A tyrosine on a helix, beside a cluster of histidines on a β-sheet, is the landmark of this site on the replication-associated protein ORF2/G2P domain-containing protein from Megasphaera.

The target sequence: MIPRSFIREKRIYCGSFLEVEIYRVYDITKKGRKEKKQKSSLKMIQANEKNARKKLRRKIVANFDKGDYVVHLTYAPEFLPESPEEAETILTNYFRRINNRRKKEGLPKMKYIAVTEWKEKDGGKMYRLHHHVIMDGALCRDTIEELWTAPRRKGEKVRPSLGYVNVNRLQPSETGFTDLANYLTKGIPNKRRWRASQGLKEPVVKKSDYRWSGKKLNEMAALVDVNTEWEKLYPEYWYSKATTKLDEMRGWMISVVMRKKESDVRNAENRHTGNIARVERIRPGQSCKRTKRKQDEP

The starting minibinder, 72 residues long: MRRFSDFSEEELREILREFMEDSEVPPKYFGKLLRVLLSGDEDLRFEVFGRNSALNLMFFDLMGFVFEKASQ

Modelled complex:
Amino acid sequence: MIPRSFIREKRIYCGSFLEVEIYRVYDITKKGRKEKKQKSSLKMIQANEKNARKKLRRKIVANFDKGDYVVHLTYAPEFLPESPEEAETILTNYFRRINNRRKKEGLPKMKYIAVTEWKEKDGGKMYRLHHHVIMDGALCRDTIEELWTAPRRKGEKVRPSLGYVNVNRLQPSETGFTDLANYLTKGIPNKRRWRASQGLKEPVVKKSDYRWSGKKLNEMAALVDVNTEWEKLYPEYWYSKATTKLDEMRGWMISVVMRKKESDVRNAENRHTGNIARVERIRPGQSCKRTKRKQDEP
Amino acid sequence: MRRFSDFSEEELREILREFMEDSEVPPKYFGKLLRVLLSGDEDLRFEVFGRNSALNLMFFDLMGFVFEKASQ
């Protein structure tokens, strides 16, 4: 006896992107529970990790867009923290100094998502410790780079650099920010800690159990790469990419990413800006760059 | 500790392979990462990667991996 089923359309609105998941759901709640299967620890861990990655990916896409920053922070050997807790303290002080500068410029507190990653050797010694930060781009890039410094040591007139810092403007790829989010959330197979500023948006999720039939799902799975068919279904969006998966038990499952139509015309980027001296996308009223400033530290 | 310039092209190629396996970098990026790694040229990095934020971040993680190898 085949249980009743229906097709669920799940629409996830993430800033300038719409993600749609279409899949069969079986109604098993009408049947009383006969057996309770205990999940293995491994299956439960894998499911939790997959869900956490998905949530973070969507949080990144919902809160950040073109013009924000991706920041890579490392430590010179003399400043390498002895523990992840020390690294988090250093990162907290860095964020505090950024927010102090933002306050002086009349800017709200910084939105960010930060990932601290490291590996451990025999005896728990850390190596390859670094931070990845997605950060709103309101404060100028040079200031973000200049603030990656340690407290002054005896006799020093300026704060020494903590290490290498790289700040790039966040740019969507052909898949939006999916590759970036997946890279930031994929395990380097060791240790990680995540932080986020307060008040980040959650994606808006809407579900429908009546807009799709099994026949319609099968038809669209055969047309998965046909952009005009998707644009008929979601006319405010341009097609970007879709994937399908065929499950022996559930049938077709479709995942599609679409991009909001009106935003593309106003957000075209100039592809020839490649160095600090040529940052031409600084918004009017943001003036922080001195082109003579040296930023080269080994 | 070795400098970046002390690595041969073949050494850098092997380091890149090792990094990509260790960090689960998609294989499609091998050629672009290698070109930029061997050149050391900032203008070439912009030209080859464009504004792909994932590629740029992967490359800076690669540079950290190379520096770790240099200290061994």
């Amino acid at each position: 006896m085949i249980p009743r089923s229906f097709i669920r359309e799940k629409r996830i609105y993430c800033g300038s992107f719409l993600e749609v998941e279409i899949y069969r759901v079986y109604d098993i709640t009408k049947k009383g529970r006969k057996e309770k299967k205990q999940k293995s620890s491994l299956k439960m861990i894998q499911a939790n990790e997959k869900n956490a990655r998905k949530k973070l990916r969507r949080k990144i896409v919902a809160n950040f867009d073109k013009g924000d920053y991706v920041v890579h922070l490392t430590y010179a050997p003399e400043f390498l923290p002895e523990s992840p807790e020390e690294a988090e303290t250093i990162l907290t002080n860095y964020f505090r100094r950024i927010n102090n500068r933002r306050k002086k410029e009349g800017l709200p507190k910084m939105k960010y998502i930060a990932v601290t990653e490291w590996k451990e050797k025999d005896g728990g010694k850390m190596y390859r410790l670094h931070h990845h930060v997605i950060m709103d781009g309101a404060l100028c890039r040079d200031t973000i780079e200049e603030l990656w410094t340690a407290p002054r040591r005896k006799g020093e007139k300026v704060r020494p650099s903590l290490g290498y810092v790289n700040v790039n403007r966040l740019q969507p790829s052909e898949t939006g920010f999916t590759d970036l989010a997946n890279y930031l959330t994929k395990g380097i197979p060791n240790k990680r800690r995540w932080r986020a500023s307060q008040g980040l948006k959650e994606p808006v999720v809407k579900k429908s159990d009546y807009r799709w039939s099994g026949k319609k799902l099968n038809e669209m799975a055969a047309l998965v790469d046909v952009n005009t068919e998707w644009e008929k279904l979601y006319p405010e969006y341009w097609y970007s990419k879709a994937t399908t998966k065929l499950d022996e038990m559930r049938g077709w499952m479709i995942s599609v990413v679409m991009r909001k139509k009106e935003s593309d015309v106003r957000n075209a980027e100039n592809r020839h800006t490649g160095n600090i001296a040529r940052v031409e996308r600084i918004r009017p009223g943001q003036s922080c760059k001195r082109t003579k400033r040296k930023q080269d530290e080994p | 500790m070795r400098r970046f310039s002390d690595f041969s092209e073949e050494e850098l190629r092997e380091i890149l392979r090792e990094f990509m396996e260790d960090s689960e970098v998609p294989p499609k990026y091998f050629g672009k990462l290698l070109r930029v790694l061997l050149s050391g040229d900032e203008d070439l990095r912009f030209e080859v990667f464009g504004r792909n934020s994932a590629l740029n971040l992967m490359f800076f993680d690669l540079m950290g991996f190379v520096f770790e190898k240099a200290s061994q």

All structures and outcomes here were computed by a prediction model, and none was measured in an assay.

The binder laid its fourth helix against that tyrosine, Y183. Binder L57 sat among target V70, H72, H132, Y183 and L184, while binder D61 hydrogen-bonded to H72, H132 and Y183. Each design below mutated the binder, building on the current lead, which at first was the starting sequence.

## Design 1: R51->E + F60->W

R51, in helix 3, rested against target Q171, and F60, in helix 4, against target H72 and N166. It would seem that the pair left predicted affinity about where it was, so the current lead stayed.

In a shifted pose, E51 still met Q171 despite its reversed charge. W60 kept the old contacts, reached target Y164 and hydrogen-bonded to N166, but the extra contact brought no evident gain.

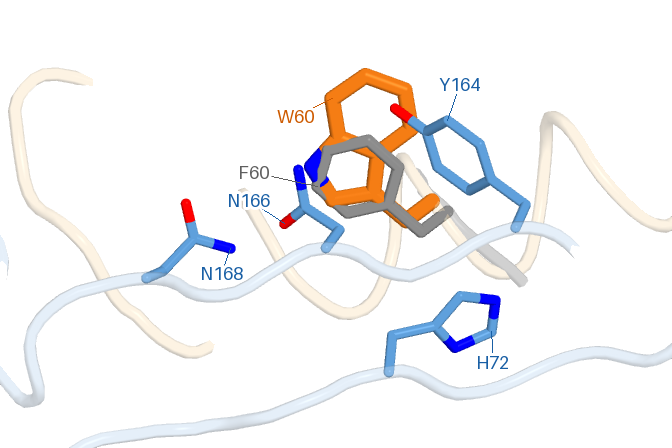
F60->W near target H72, Y164 and N166, with the old side chain gray, the new one orange and target residues blue. The close-ups each come from a single predicted structure, whose polar contacts are dashed; a bond that most other predictions lack is treated as absent in the text.

## Design 2: D22->W + E24->W + R51->S + S53->V

D22, in helix 1, formed salt bridges with target K119 and R128, and loop residue E24 grazed target K186. R51 touched target Q171, whose backbone hydrogen-bonded with S53 in helix 4. Basically, these mutations pushed predicted binding far downward.

The binder could not be placed reliably. Trading the salt bridges for a bulky, neutral ring is one plausible cause.

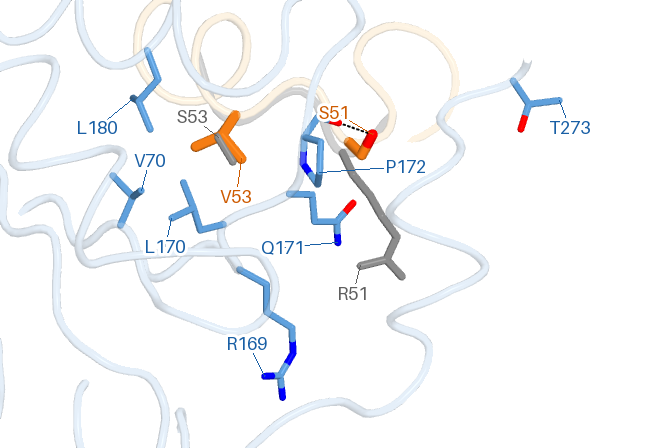
S53->V and R51->S near target V70, Q171 and L180.

## Design 3: F19->I + L57->F + F60->D + E68->P

F19, in helix 1, brushed target R128 and Y183. Along helix 4, L57 filled the central pocket, F60 met target H72 and N166, and E68 lay against target Y127 and R128. As for the consequences, modelled binding worsened sharply.

No trustworthy pose emerged. Phenylalanine may be too large for leucine's pocket, though that change was never tested alone.

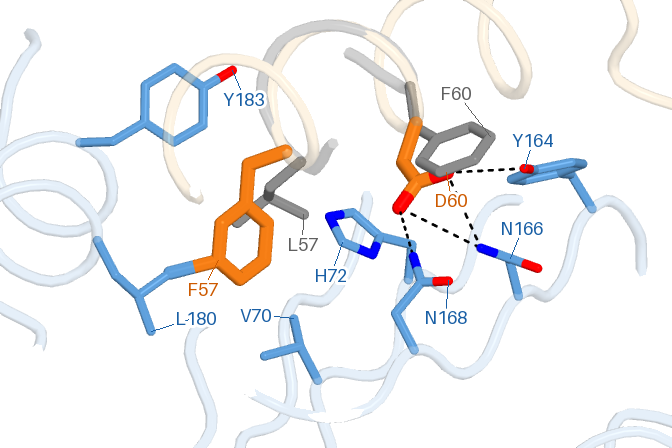
L57->F and F60->D near target V70, H72, N166 and Y183.

## Design 4: S53->P + E68->S

S53 and E68 hydrogen-bonded to the target backbone at Q171 and R128, respectively. The predicted change in binding: essentially none, and the current lead was kept.

P53 settled against target L180, while S68 made no lasting contact. Neither hydrogen bond looked essential, although proline's nonpolar contact may have offset a loss.

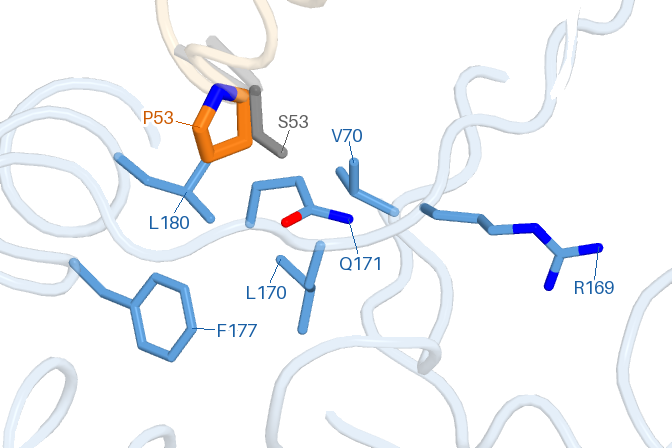
S53->P near target V70, Q171 and L180.

## Design 5: A54->N + F60->V

A54, in helix 4, tucked against target D179 and L180, and F60 covered target H72 and N166. Of note, the pair weakened predicted affinity.

The pose was too uncertain to read. A spot that fits alanine's methyl group may lack room for a polar amide, but valine, a poor helix former, could also have contributed.

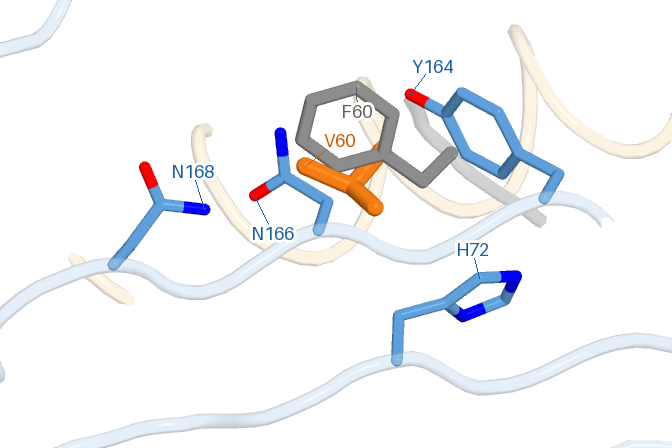
F60->V near target H72, Y164, N166 and N168.

## Design 6: V25->W + F46->T + R51->Y + D61->M

Loop residue V25 skimmed target Y183, F46 in helix 3 had no steady partner, and R51 touched target Q171. D61 bonded to target H72, H132 and Y183. It would seem that the set left computed affinity far lower.

There was no dependable pose. Methionine cannot reproduce aspartate's hydrogen bonds, which makes D61->M a reasonable suspect among the four.

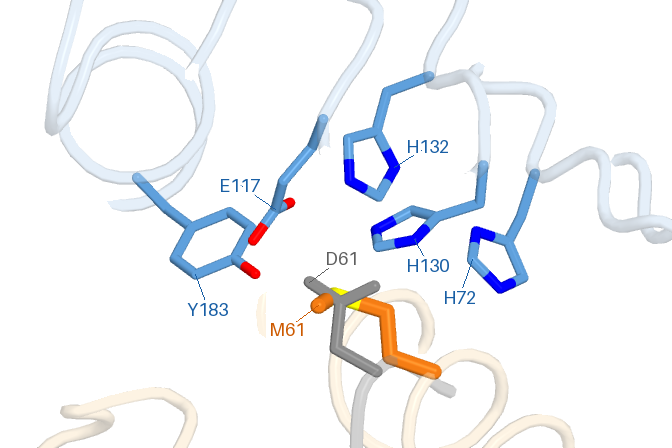
D61->M near target H72, H130, H132 and Y183.

## Design 7: F60->D + E68->S

F60 leaned on target H72 and N166, and E68 on target Y127 and R128. Basically, the pair moved predicted binding nowhere, and it was not adopted.

D60 still touched H72 and hydrogen-bonded to target N166 and N168, while S68 disengaged. Polar bonds apparently could stand in for the ring, suggesting that F60->D alone did not explain design 3.

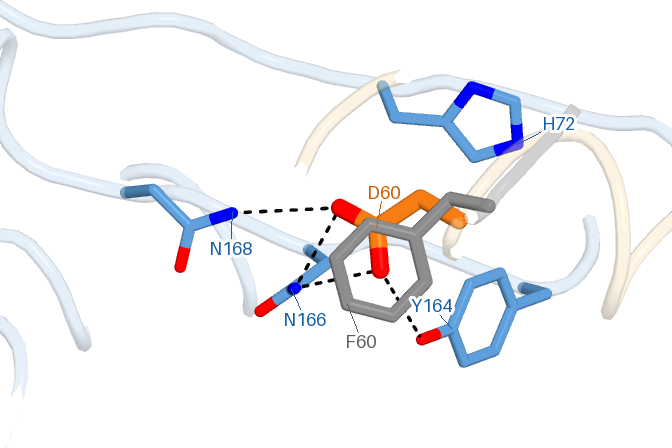
F60->D near target H72, N166 and N168.

## Design 8: F19->E + F65->V

F19 lightly touched target R128 and Y183, and F65, in helix 4, rested on R128. The consequence in the model was that binding held, with no change of lead.

The pose moved, and E19 formed salt bridges with target K119 and R128. Binder S53 gained contacts with target V70, Q171 and L180. However, binder D22 lost its bridge to R128 and binder D61 its bond to target H72, so gains and losses may have cancelled.

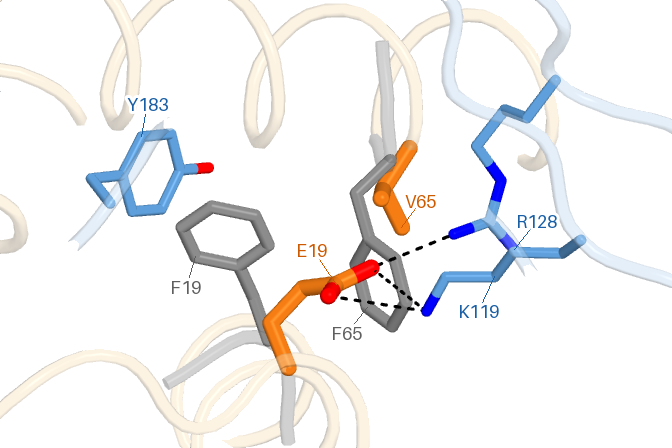
F19->E and F65->V near target K119, R128 and Y183.

## Design 9: D22->E + S53->Y

D22 paired with target K119 and R128, and S53 with the backbone of target Q171. The computed change in binding: a decrease.

The model found no convincing placement. Glutamate keeps the charge, so the much larger tyrosine seems the likelier problem, although the acid's extra length could matter too.

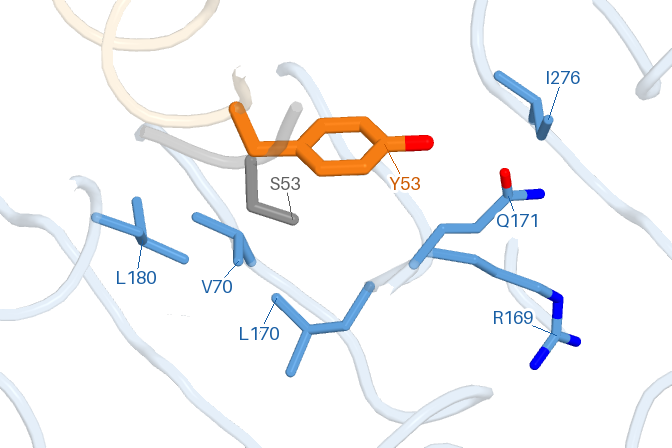
S53->Y near target V70, R169, Q171 and L180.

## Design 10: D22->H + E24->W + R45->L + M58->V

D22 bridged to target K119 and R128, and M58, in helix 4, lay on target Y183. E24 and helix 3's R45 only grazed target K186 and N168, respectively. Taken together, these mutations weakened expected affinity.

Without a reliable pose, the cause stayed open. Removing two acids near a basic patch probably reduced attraction, and valine may not reach Y183 as methionine did.

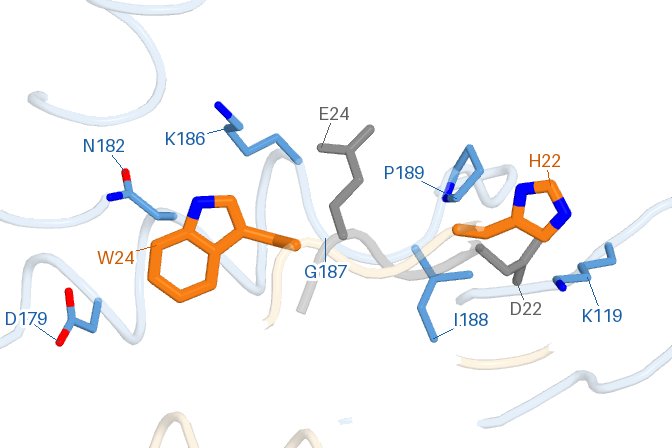
E24->W and D22->H near target K119, N182 and K186.

## Design 11: M58->L + F60->S

M58 contacted target Y183, and F60 target H72 and N166. It would seem that the pair left modelled affinity roughly unchanged, so the starting sequence remained the current lead.

L58 kept the Y183 contact, apparently an adequate hydrophobic substitute. S60 retained both partners and hydrogen-bonded to N166. As the pose shifted, binder F19, S53 and M63 settled against target R128, L180 and Y164, respectively, while binder Y29 lost its hydrogen bond to target D179.

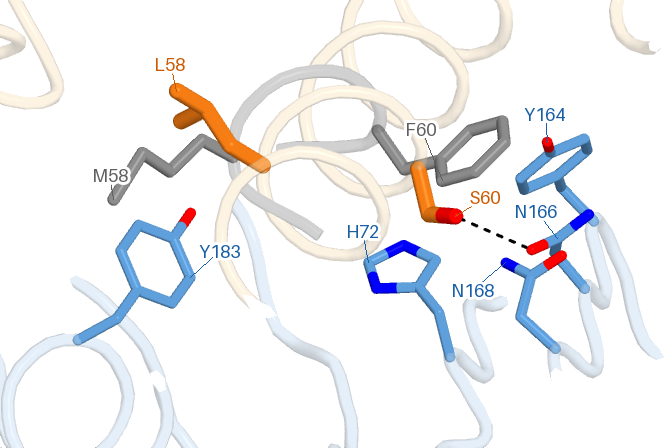
F60->S and M58->L near target H72, N166 and Y183.

## Design 12: R51->T + A54->Q + D61->H + E68->Q

R51 touched target Q171, A54 target D179 and L180, and E68 target Y127 and R128. D61 bonded to the target's histidines and Y183. Basically, the set drove predicted binding steeply downward.

No credible pose remained. Since positions 51 and 68 had tolerated other changes, crowding at 54 or losing the aspartate at 61 is the likelier explanation.

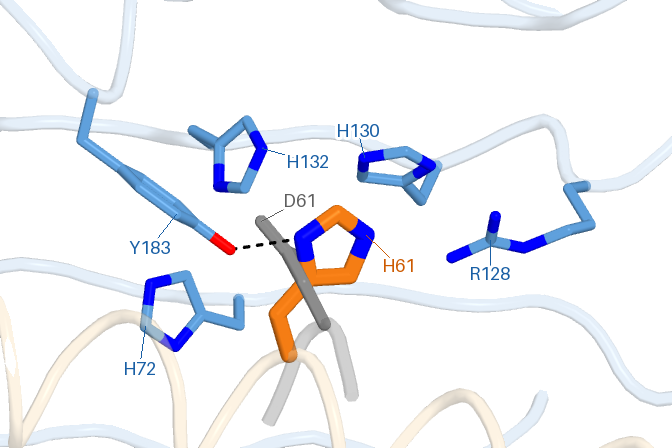
D61->H near target H72, H130, H132 and Y183.

## Design 13: G64->S + F67->K

Neither G64 nor F67, both in helix 4, had a consistent target contact. Here the consequence was that predicted binding improved, and this became the current lead.

S64 brushed target H72 and T74, and K67 target Y164 and E297. The pose shifted, bringing binder Y29 snugly against target D179. Such light contacts explain little, though replacing a flexible glycine may have steadied the helix.

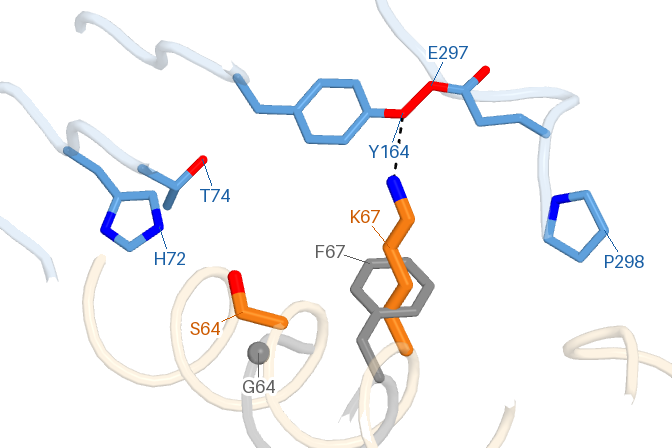
F67->K and G64->S near target H72, T74, Y164 and E297.

## Design 14: S53->Y + F60->E

In the new lead, S53 still bonded to the backbone of target Q171, and F60 met target H72 and N166. The predicted change in binding: a large decrease.

Y53 spread along target N168 through Q171 and bonded to the R169 backbone. E60 touched H72 and N166 and bonded to target Y164, while binder Y29 lost its packing against target D179. Tyrosine at 53 had now featured in two setbacks, hinting that its bulk disturbed the seating of the helix despite the new contacts.

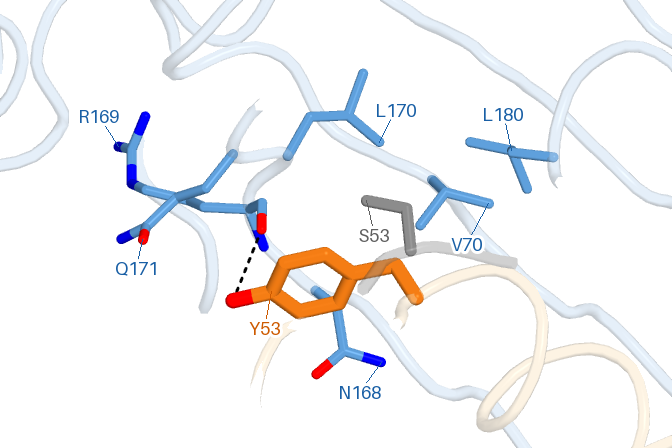
S53->Y near target N168, R169, L170 and Q171.

## Design 15: R35->E + F65->L

R35, in helix 2, had no stable target contact, and F65 lay against target R128. Of note, the pair improved computed affinity, and both mutations joined the current lead.

E35 also found no partner, and L65 stayed on R128. In a shifted pose, binder S53 gained a backbone-to-backbone bond with target Q171 and contact with L180, and binder S23 met target K186. Binder D22 lost its bridge to R128, and binder R51 and L57 left target Q171 and H72. Better seating at 53, or a more negative binder facing a basic target, might explain the gain.

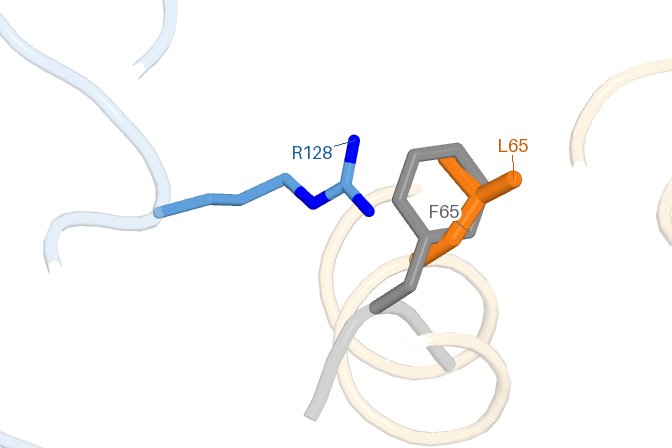
F65->L beside target R128.

## Design 16: S23->D + E24->D

S23, at the end of helix 1, and E24 both rested on target K186, and E24 also formed a salt bridge with target R53. It would seem that the pair left predicted affinity lower.

D23 bridged to target K119 and R128 and bonded to target N190, but the shorter D24 lost R53 and only skimmed target K186 through I188. Binder S53 lost its backbone-to-backbone bond with target Q171, and binder L57 and K67 lost contacts with target L180 and P298. The new salt bridges may have come at the expense of helix 4's fit.

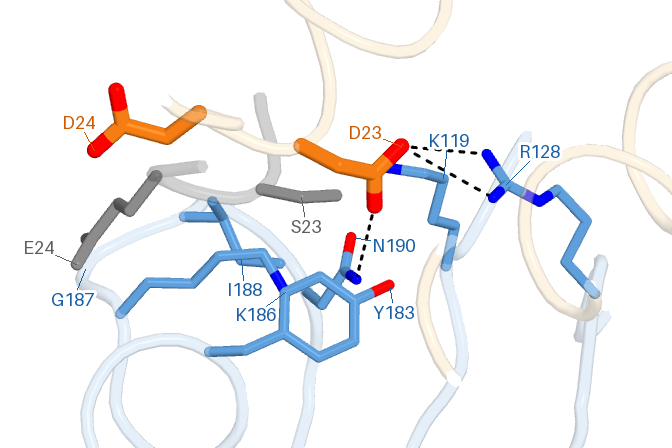
S23->D and E24->D near target K119, R128, K186 and N190.

## Design 17: S5->E + F49->A + L55->I + F60->M

S5, in a loop, and L55, in helix 4, had no regular target partners. F49, in helix 3, grazed target N168, and F60 sat on target H72 and N166. As for the consequences, modelled binding improved, making this the current lead.

Of the new residues, only M60 engaged the target, at H72, Y164 and N166. The pose moved: binder N56 bonded to N168, and binder D22 regained target R128 and added a backbone bond to target K119. Binder S23 and E24 let go of target K186, and E24 of target R53. Flexible methionine and small alanine may have let the binder settle better against the sheet, though no mutation was isolated.

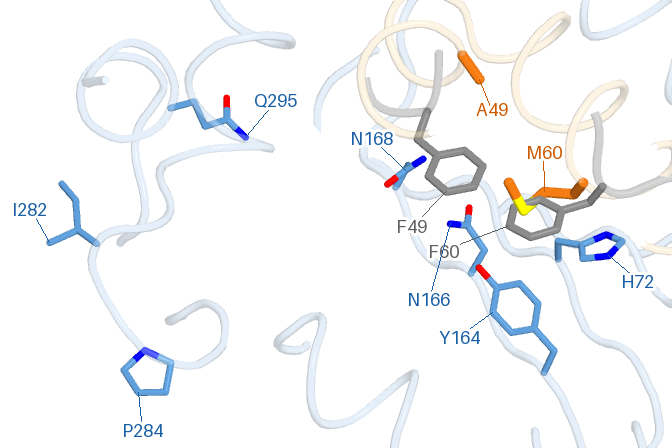
F60->M and F49->A near target H72, Y164, N166 and N168.

## What the target wants

Design 17 was the best overall, with predicted binding far better than the start. It carried S5->E + R35->E + F49->A + L55->I + F60->M + G64->S + F65->L + F67->K.

Its sequence: MRRFEDFSEEELREILREFMEDSEVPPKYFGKLLEVLLSGDEDLRFEVAGRNSAINLMFMDLMSLVKEKASQ

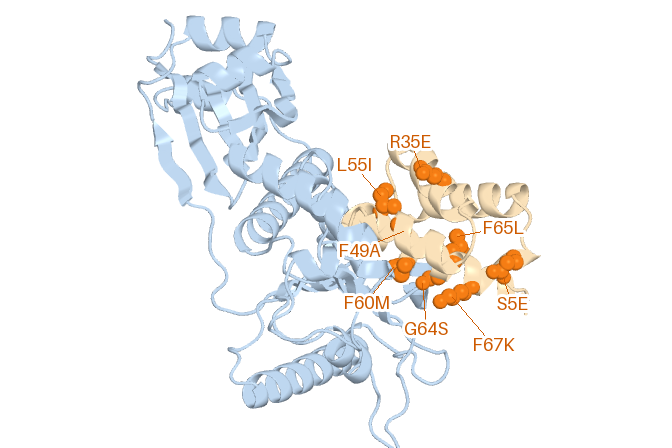
The whole final complex, with the target pale blue, the binder pale orange and side chains that differ from the start as orange spheres.

The predictions favor a helix with leucine at 57 in the pocket of target V70, H132, L180, Y183 and L184, and aspartate at 61 bonding to the histidines and Y183. They favor small residues at 53 and 54 near target L180, and methionine or leucine at 58 against Y183. Further out, binder D22 engaged target K119 and R128, binder Y29 bonded to target D179, binder N56 bonded to target N166 and N168, and binder F46 rested on target Y164. Position 60 accepted aromatic, aliphatic and small polar side chains, and 51 and 68 were also forgiving.

The predictions argue against bulk at 53, 54 or 57 and against replacing D22 or D61, although each warning rests on combined mutations. Every predicted gain left those residues intact and adjusted their surroundings.